The target is a winged helix-turn-helix transcriptional regulator from Desulfobulbaceae.

Target sequence: MNDHDVENVAALLKTMAHPIRLKILCLLQDREMTVGEIRDEVKTTNANVSQHLSILRNKDIISFRKDANFIFNKIADPRIIDLMATMKTTFCPED

Starting nanobody, numbered sequentially along the chain: QVQLVESGGGLVQPGRSLRLSCAASGYTFSKHSTAWYRQAPGKQRELVASIYSDGSTEYADSVKGRFTISRDNGKNTVYLQMNSLKPEDTAVYYCNVGARGYWGQGTQVTVSS

In silico complex, binder last:
């Protein structure tokens, strides 16, 4: 891995390394979700969820699509879906 | 164990009403969002209405003004009141609870002359 790749991966990991952002990504690996749905599952305020979604969107980790009145957040990069699945399998044993 | 059971579907004429129910068990009902989705033959499942833990609601444009989502926390049940039904509303209706992708089995609604 060259120095450019190391810098890019480090920046990605730094963006993901927040408990709320990691929980958001865990939720989105399975399906698209509205802001209200994410807020209810993360148990935080609308403002805090919107701030974390903005951070993830600015790094192209998530995107959204609009469907009528609904705005659905989704993981934009399928490699992130794979990474989340691997982390879950490795560190989060099934009960 | 989380369980969701939809009921209330049926065959109705255009302009009539139906009330769907989603009975939920195995979780703290009032602390999660619940939504109704529908899937018509050959189409992707689409969100119809959501009710959030704070009581706020959102609706698809195609049903706004005709459908009303509500909940009864005492009965662990979410309802979808569907008024002024159209043939375009024909679909299997599913209830869904947020975080873990919990789904019911679906209830068929058919609107036809």
């Amino acid at each position: 891995m060259n120095d450019h790749d190391v810098e890019n991966v480090a920046a990605l990991l730094k963006t993901m390394a927040h408990p709320i952002r990691l929980k958001i990504l865990c939720l989105l690996q399975d399906r698209e979700m509205t802001v209200g749905e994410i807020r209810d599952e993360v148990k935080t305020t609308n403002a805090n969820v919107s701030q974390h979604l903005s951070i993830l969107r600015n790094k192209d980790i998530i995107s959204f699509r609009k469907d009528a009145n609904f705005i659905f957040n989704k993981i934009a990069d399928p490699r992130i879906i794979d990474l989340m699945a691997t982390m879950k399998t490795t560190f989060c044993p099934e009960d | 164990q989380v369980q969701l059971v939809e009921s209330g579907g049926g065959l109705v004429q255009p302009g009539r009403s139906l009330r769907l129910s989603c009975a939920a068990s195995g979780y703290t009902f009032s602390k999660h969002s619940t939504a109704w989705y529908r899937q018509a033959p050959g189409k992707q499942r689409e969100l119809v209405a959501s009710i959030y833990s704070d009581g706020s609601t959102e609706y698809a444009d195609s049903v706004k003004g005709r459908f009303t989502i509500s909940r009864d926390n005492g009965k662990n049940t979410v309802y979808l009141q569907m008024n002024s039904l159209k043939p375009e509303d024909t679909a299997v209706y599913y209830c869904n609870v947020g975080a873990r992708g919990y789904w019911g089995q679906g209830t068929q609604v058919t609107v036809s002359s």

None of these binders has been made or assayed, and all structures and effects on binding are predictions.

The first design replaces S with M at position 53, in CDR2. The starting nanobody has no reliable pose on the target, so no contacts can be assigned to the serine. The replacement is predicted to improve binding, and this design becomes the baseline. M53 forms a backbone hydrogen bond to target D40 and rests against D40 and K43. Serine could offer the same backbone bond, so the gain probably comes from a long, flexible side chain lying along these residues.

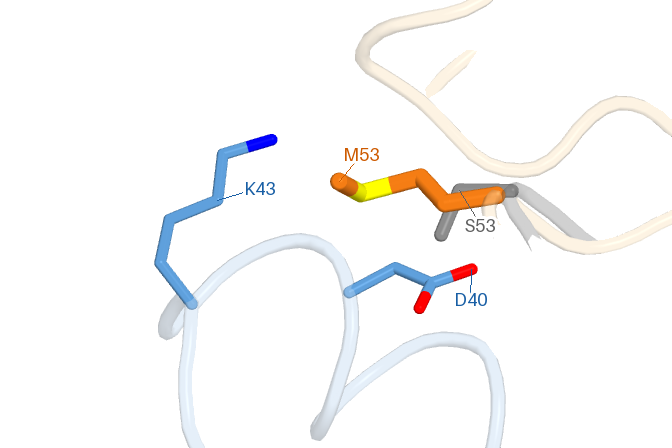
S to M at binder position 53 with target D40 and K43; in all close-ups the old side chain is gray, the new one orange and target residues blue. Dashes in these pictures mark polar contacts in a single prediction; the text goes by what most predictions agree on, which may be fewer bonds.

The next design changes D to E at position 54, where the CDR2 aspartate only grazes target R39. Predicted binding is severely impaired, and the model no longer places the nanobody with confidence. Charge is conserved, so the extra length may be responsible, although such a marginal contact does little to explain the loss.

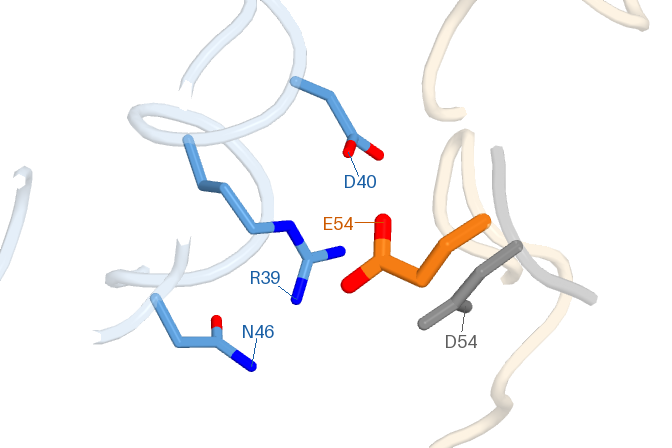
D to E at position 54, laid onto the earlier design's pose, with target R39, D40 and N46.

Y52, also in CDR2, donates or accepts a hydrogen bond with target T34 and lies against G36, E37 and D40 in a target helix. Replacing Y with W at position 52 is predicted to impair binding greatly. No dependable pose remains. Tryptophan lacks the hydroxyl, and its broader ring may fit poorly over the helix surface at G36.

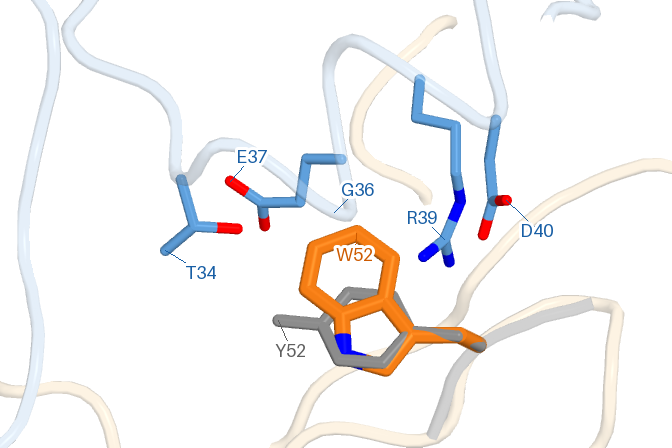
Y to W at position 52, superimposed on the earlier design's pose, with target T34, G36, E37, R39 and D40.

M to Y at position 53 replaces the methionine that contacts target D40 and K43. The prediction is a large impairment of binding, with no well-defined complex. Size alone evidently does not suffice here, and a rigid ring may be unable to follow the surface as methionine does.

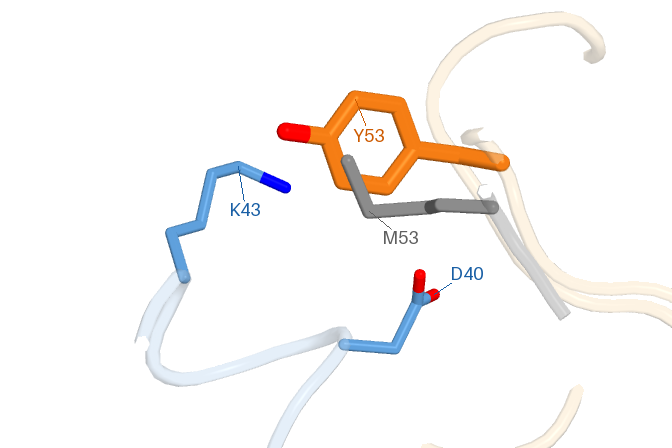
M to Y at position 53, with target D40 and K43.

Y to R at position 52 removes the tyrosine that bonds to target T34 and covers G36, E37 and D40. This design is predicted to impair binding sharply, and its placement becomes uncertain. Arginine might in principle pair with the acidic residues, but this result and the tryptophan result suggest that the site depends on tyrosine's particular shape and hydroxyl.

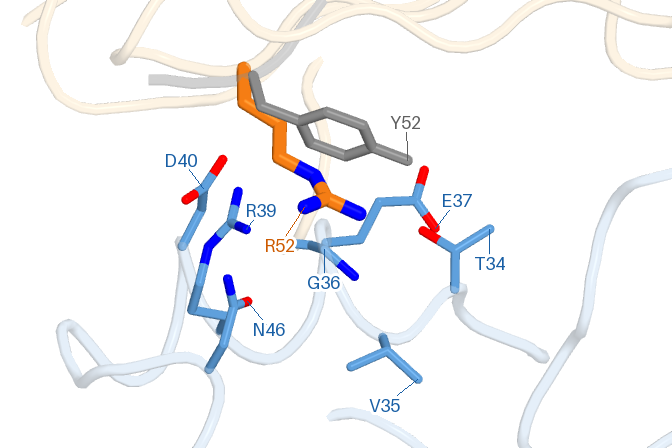
Y to R at position 52, laid onto the earlier design's pose, with target T34, V35, G36, E37, R39, D40 and N46.

In CDR2, E58 leans on F70 in a target strand, and the next design changes E to R at position 58. Binding is predicted to be heavily impaired. The design has no trustworthy pose. Charge reversal or added length could disturb this part of the interface, but the contact with an uncharged ring does not establish a cause.

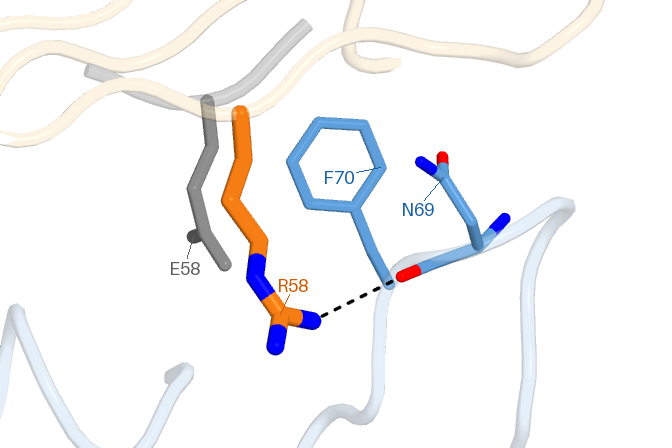
E to R at position 58, with target N69 and F70.

S to G at position 33 removes a CDR1 side chain that sits against target E37 and D40. A large impairment of binding is predicted, and the nanobody loses its defined orientation. Glycine probably leaves a gap beside the acidic helix and may also loosen the loop.

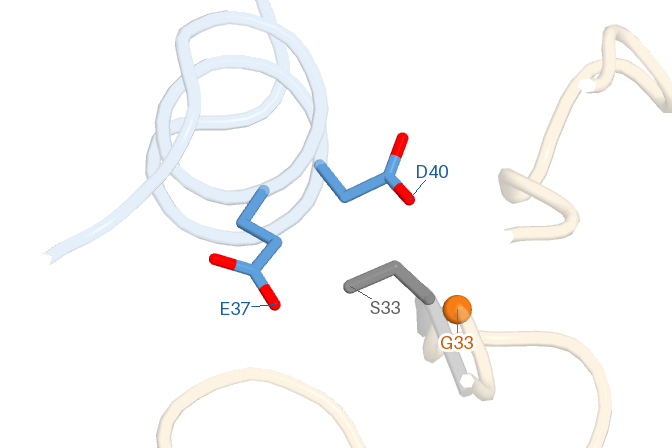
S to G at position 33, with target E37 and D40.

The neighboring CDR1 residue, the binder's T34, has no stable contact with the target. Changing T to S at position 34 is predicted to improve binding, and the replacement joins M53 in the baseline. The serine has no stable contact either, but A99 in CDR3 now reaches target L27. The effect appears indirect, perhaps because losing a methyl group lets the loops settle differently.

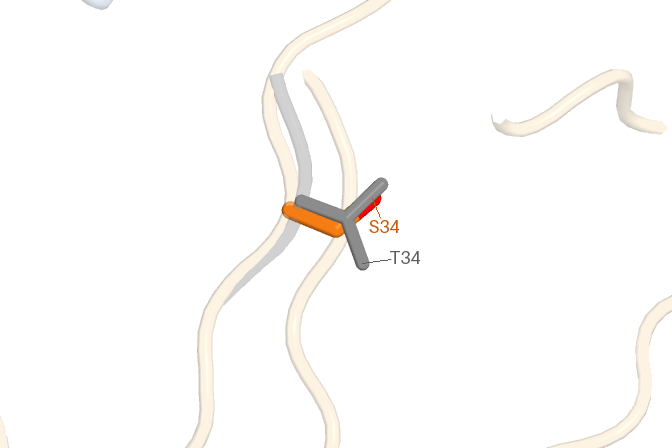
T to S at position 34, with no target residue near enough to be drawn.

G to D at position 101 adds an acidic side chain in CDR3, where the glycine just brushes R31 in a target loop. The design is predicted to impair binding strongly and yields no reliable complex. A nearby arginine therefore does not guarantee a useful salt bridge. Negative charge may be unwelcome because target D30 and E32 flank R31.

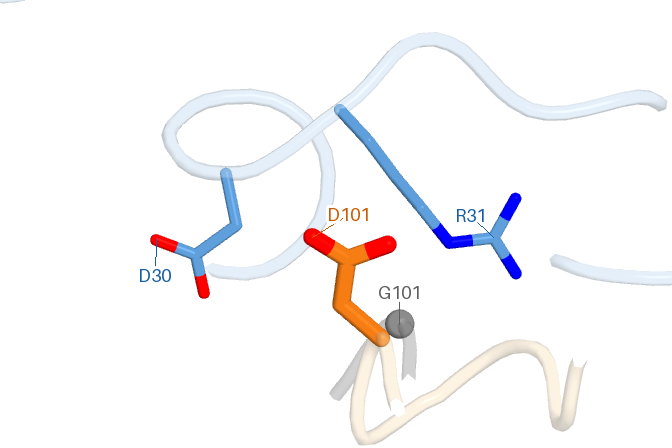
G to D at position 101, overlaid on the earlier design's pose, with target D30 and R31.

The binder's K31, in CDR1, makes a backbone hydrogen bond to target K43. With K to Y at position 31, predicted binding is greatly impaired. The backbone bond survives, and binder E58, which has no steady contact with target F70 in the current baseline, regains it. These contacts do not explain the outcome, although losing a positive charge could matter against a largely acidic site.

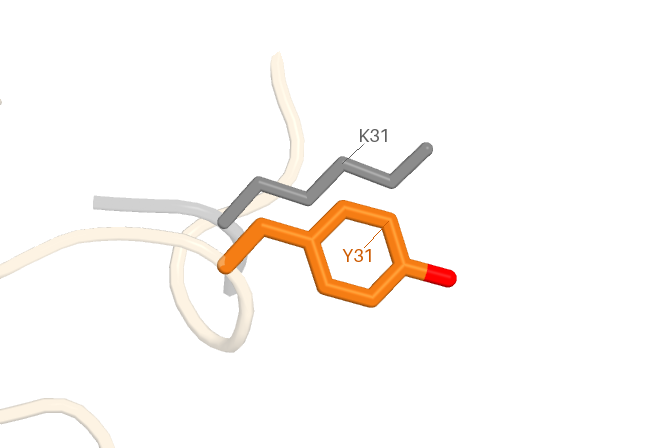
K to Y at position 31, with no target residue close enough to be shown.

D to Y at position 54 puts an aromatic ring in place of the aspartate at the edge of target R39. This replacement is predicted to impair binding severely. No pose can be assigned with confidence. As with glutamate, a larger side chain is poorly tolerated, possibly because it alters the CDR2 turn.

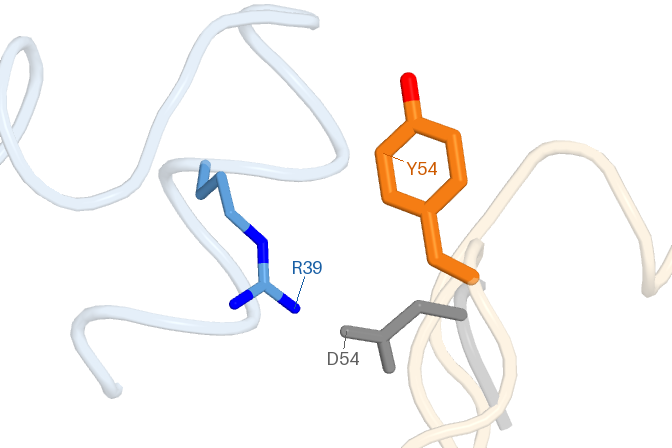
D to Y at position 54, with target R39.

S to G at position 33 is now applied to the baseline that carries S34, in which S33 still rests on target E37 and D40. The prediction is again impaired binding, though less drastically than before. A pose persists, but the glycine only skims D40, and binder A99 loses target L27. Both results suggest that the small serine side chain fills useful space against the helix.

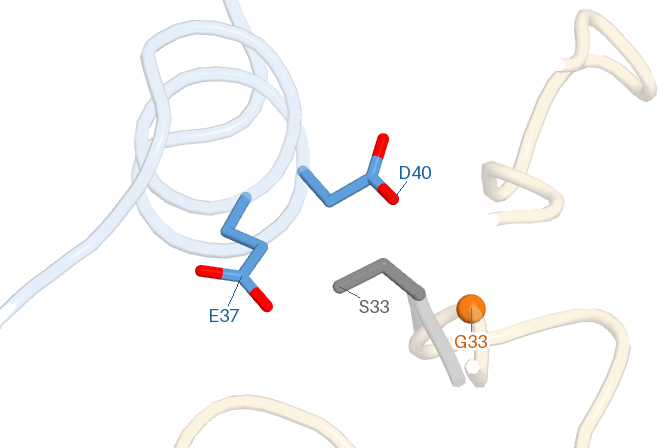
S to G at position 33, with target E37 and D40.

In CDR3, G98 forms a backbone hydrogen bond to target R31. Changing G to L at position 98 is predicted to impair binding by a wide margin. Leucine keeps that bond and meets target E37 and E41, while binder D54 gains a salt bridge to R39 and E58 touches F70. However, binder Y52 loses target D40, and A99 loses L27. A bulky hydrophobic group probably sits poorly against the glutamates and shifts the nanobody, at a cost the added contacts do not offset.

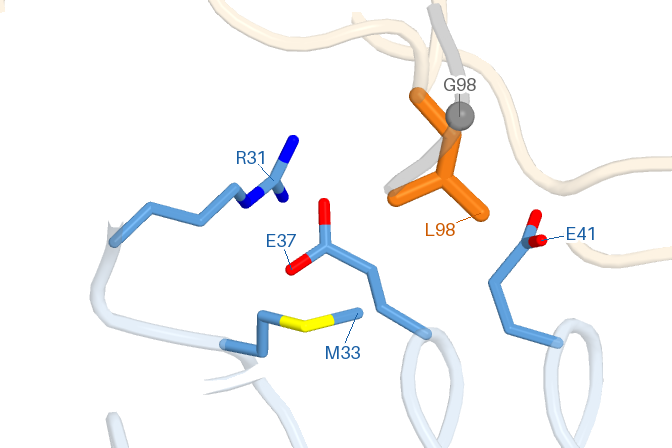
G to L at position 98, with target R31, M33, E37 and E41.

Y to G at position 59 removes the ring of a CDR2 residue whose backbone hydrogen-bonds to target N69. Predicted binding is essentially unchanged, and the baseline keeps its tyrosine. Glycine makes the same backbone bond, which suggests that this position contributes mainly through its main chain.

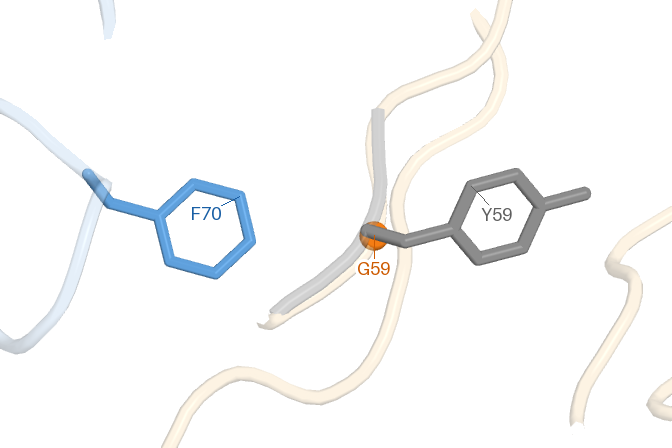
Y to G at position 59, with target F70.

G to K at position 101 places a basic side chain where the glycine lightly touches target R31. The replacement is predicted to improve binding and is carried into the baseline. K101 lies close to the like charge of R31, which cannot itself explain the gain. Its neighbors change, however: binder R100 gains a salt bridge to target E37 and a hydrogen bond to the backbone of E32, while A99 trades L27 and E41 for E37. Lysine probably repositions CDR3, and the contrast with aspartate suggests that the acidic surroundings matter more than R31.

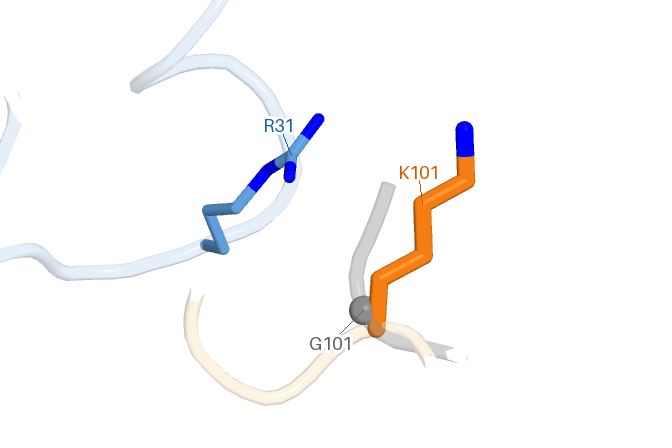
G to K at position 101, with target R31.

D to S at position 54 substitutes a small, neutral side chain for the aspartate that borders target R39. Binding is predicted to be greatly impaired. The serine makes no lasting target contact. Since glutamate and tyrosine also fare badly, the position may need both short length and negative charge, perhaps to shape the turn, but the contacts alone do not show why.

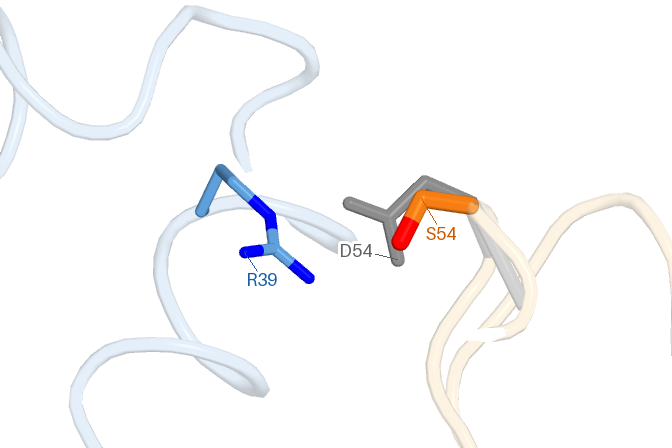
D to S at position 54, with target R39.

The best design overall combines S to M at position 53, T to S at position 34 and G to K at position 101. It is predicted to bind far better than the starting nanobody, with moderate confidence in the modelled interface.

Final sequence: QVQLVESGGGLVQPGRSLRLSCAASGYTFSKHSSAWYRQAPGKQRELVASIYMDGSTEYADSVKGRFTISRDNGKNTVYLQMNSLKPEDTAVYYCNVGARKYWGQGTQVTVSS

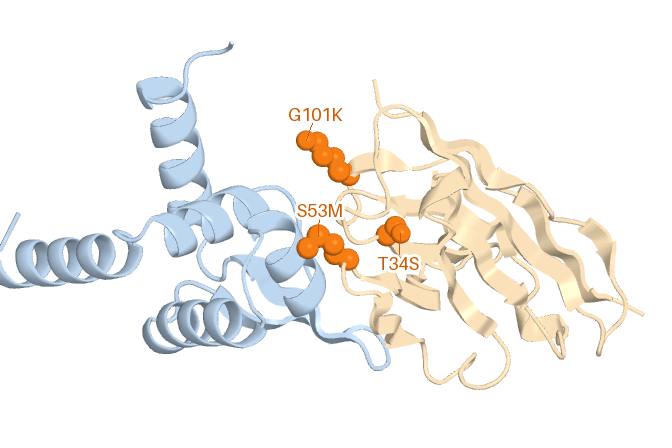
The whole final complex, with the target pale blue, the binder pale orange and side chains that differ from the start as orange spheres.

The predictions favor a binder that covers the target's acidic helix at E37, D40 and E41 with closely fitting side chains. These are tyrosine at binder position 52, which also bonds to target T34, flexible methionine at 53 and small serine at 33, with H32 hydrogen-bonding to target E41. In CDR3, they favor glycine at 98 for a backbone bond to target R31 without added bulk, A99 against M33 and E37, and basic residues at 100 and 101, with R100 pairing with E37. Binder L47, A60 and R100 cover the target's F70 and F72 between them, while the backbones of positions 59 and 61 hold N69. Serine at 34, aspartate at 54, lysine at 31 and glutamate at 58 are preferred over the alternatives tried, for less evident reasons.

The predictions disfavor tryptophan or arginine at 52, tyrosine at 31 or 53, glycine at 33, leucine at 98, arginine at 58 and aspartate at 101. They favor side chains that preserve the overall fit and suit the site's acidic character over those that merely add contacts or complement one neighboring charge.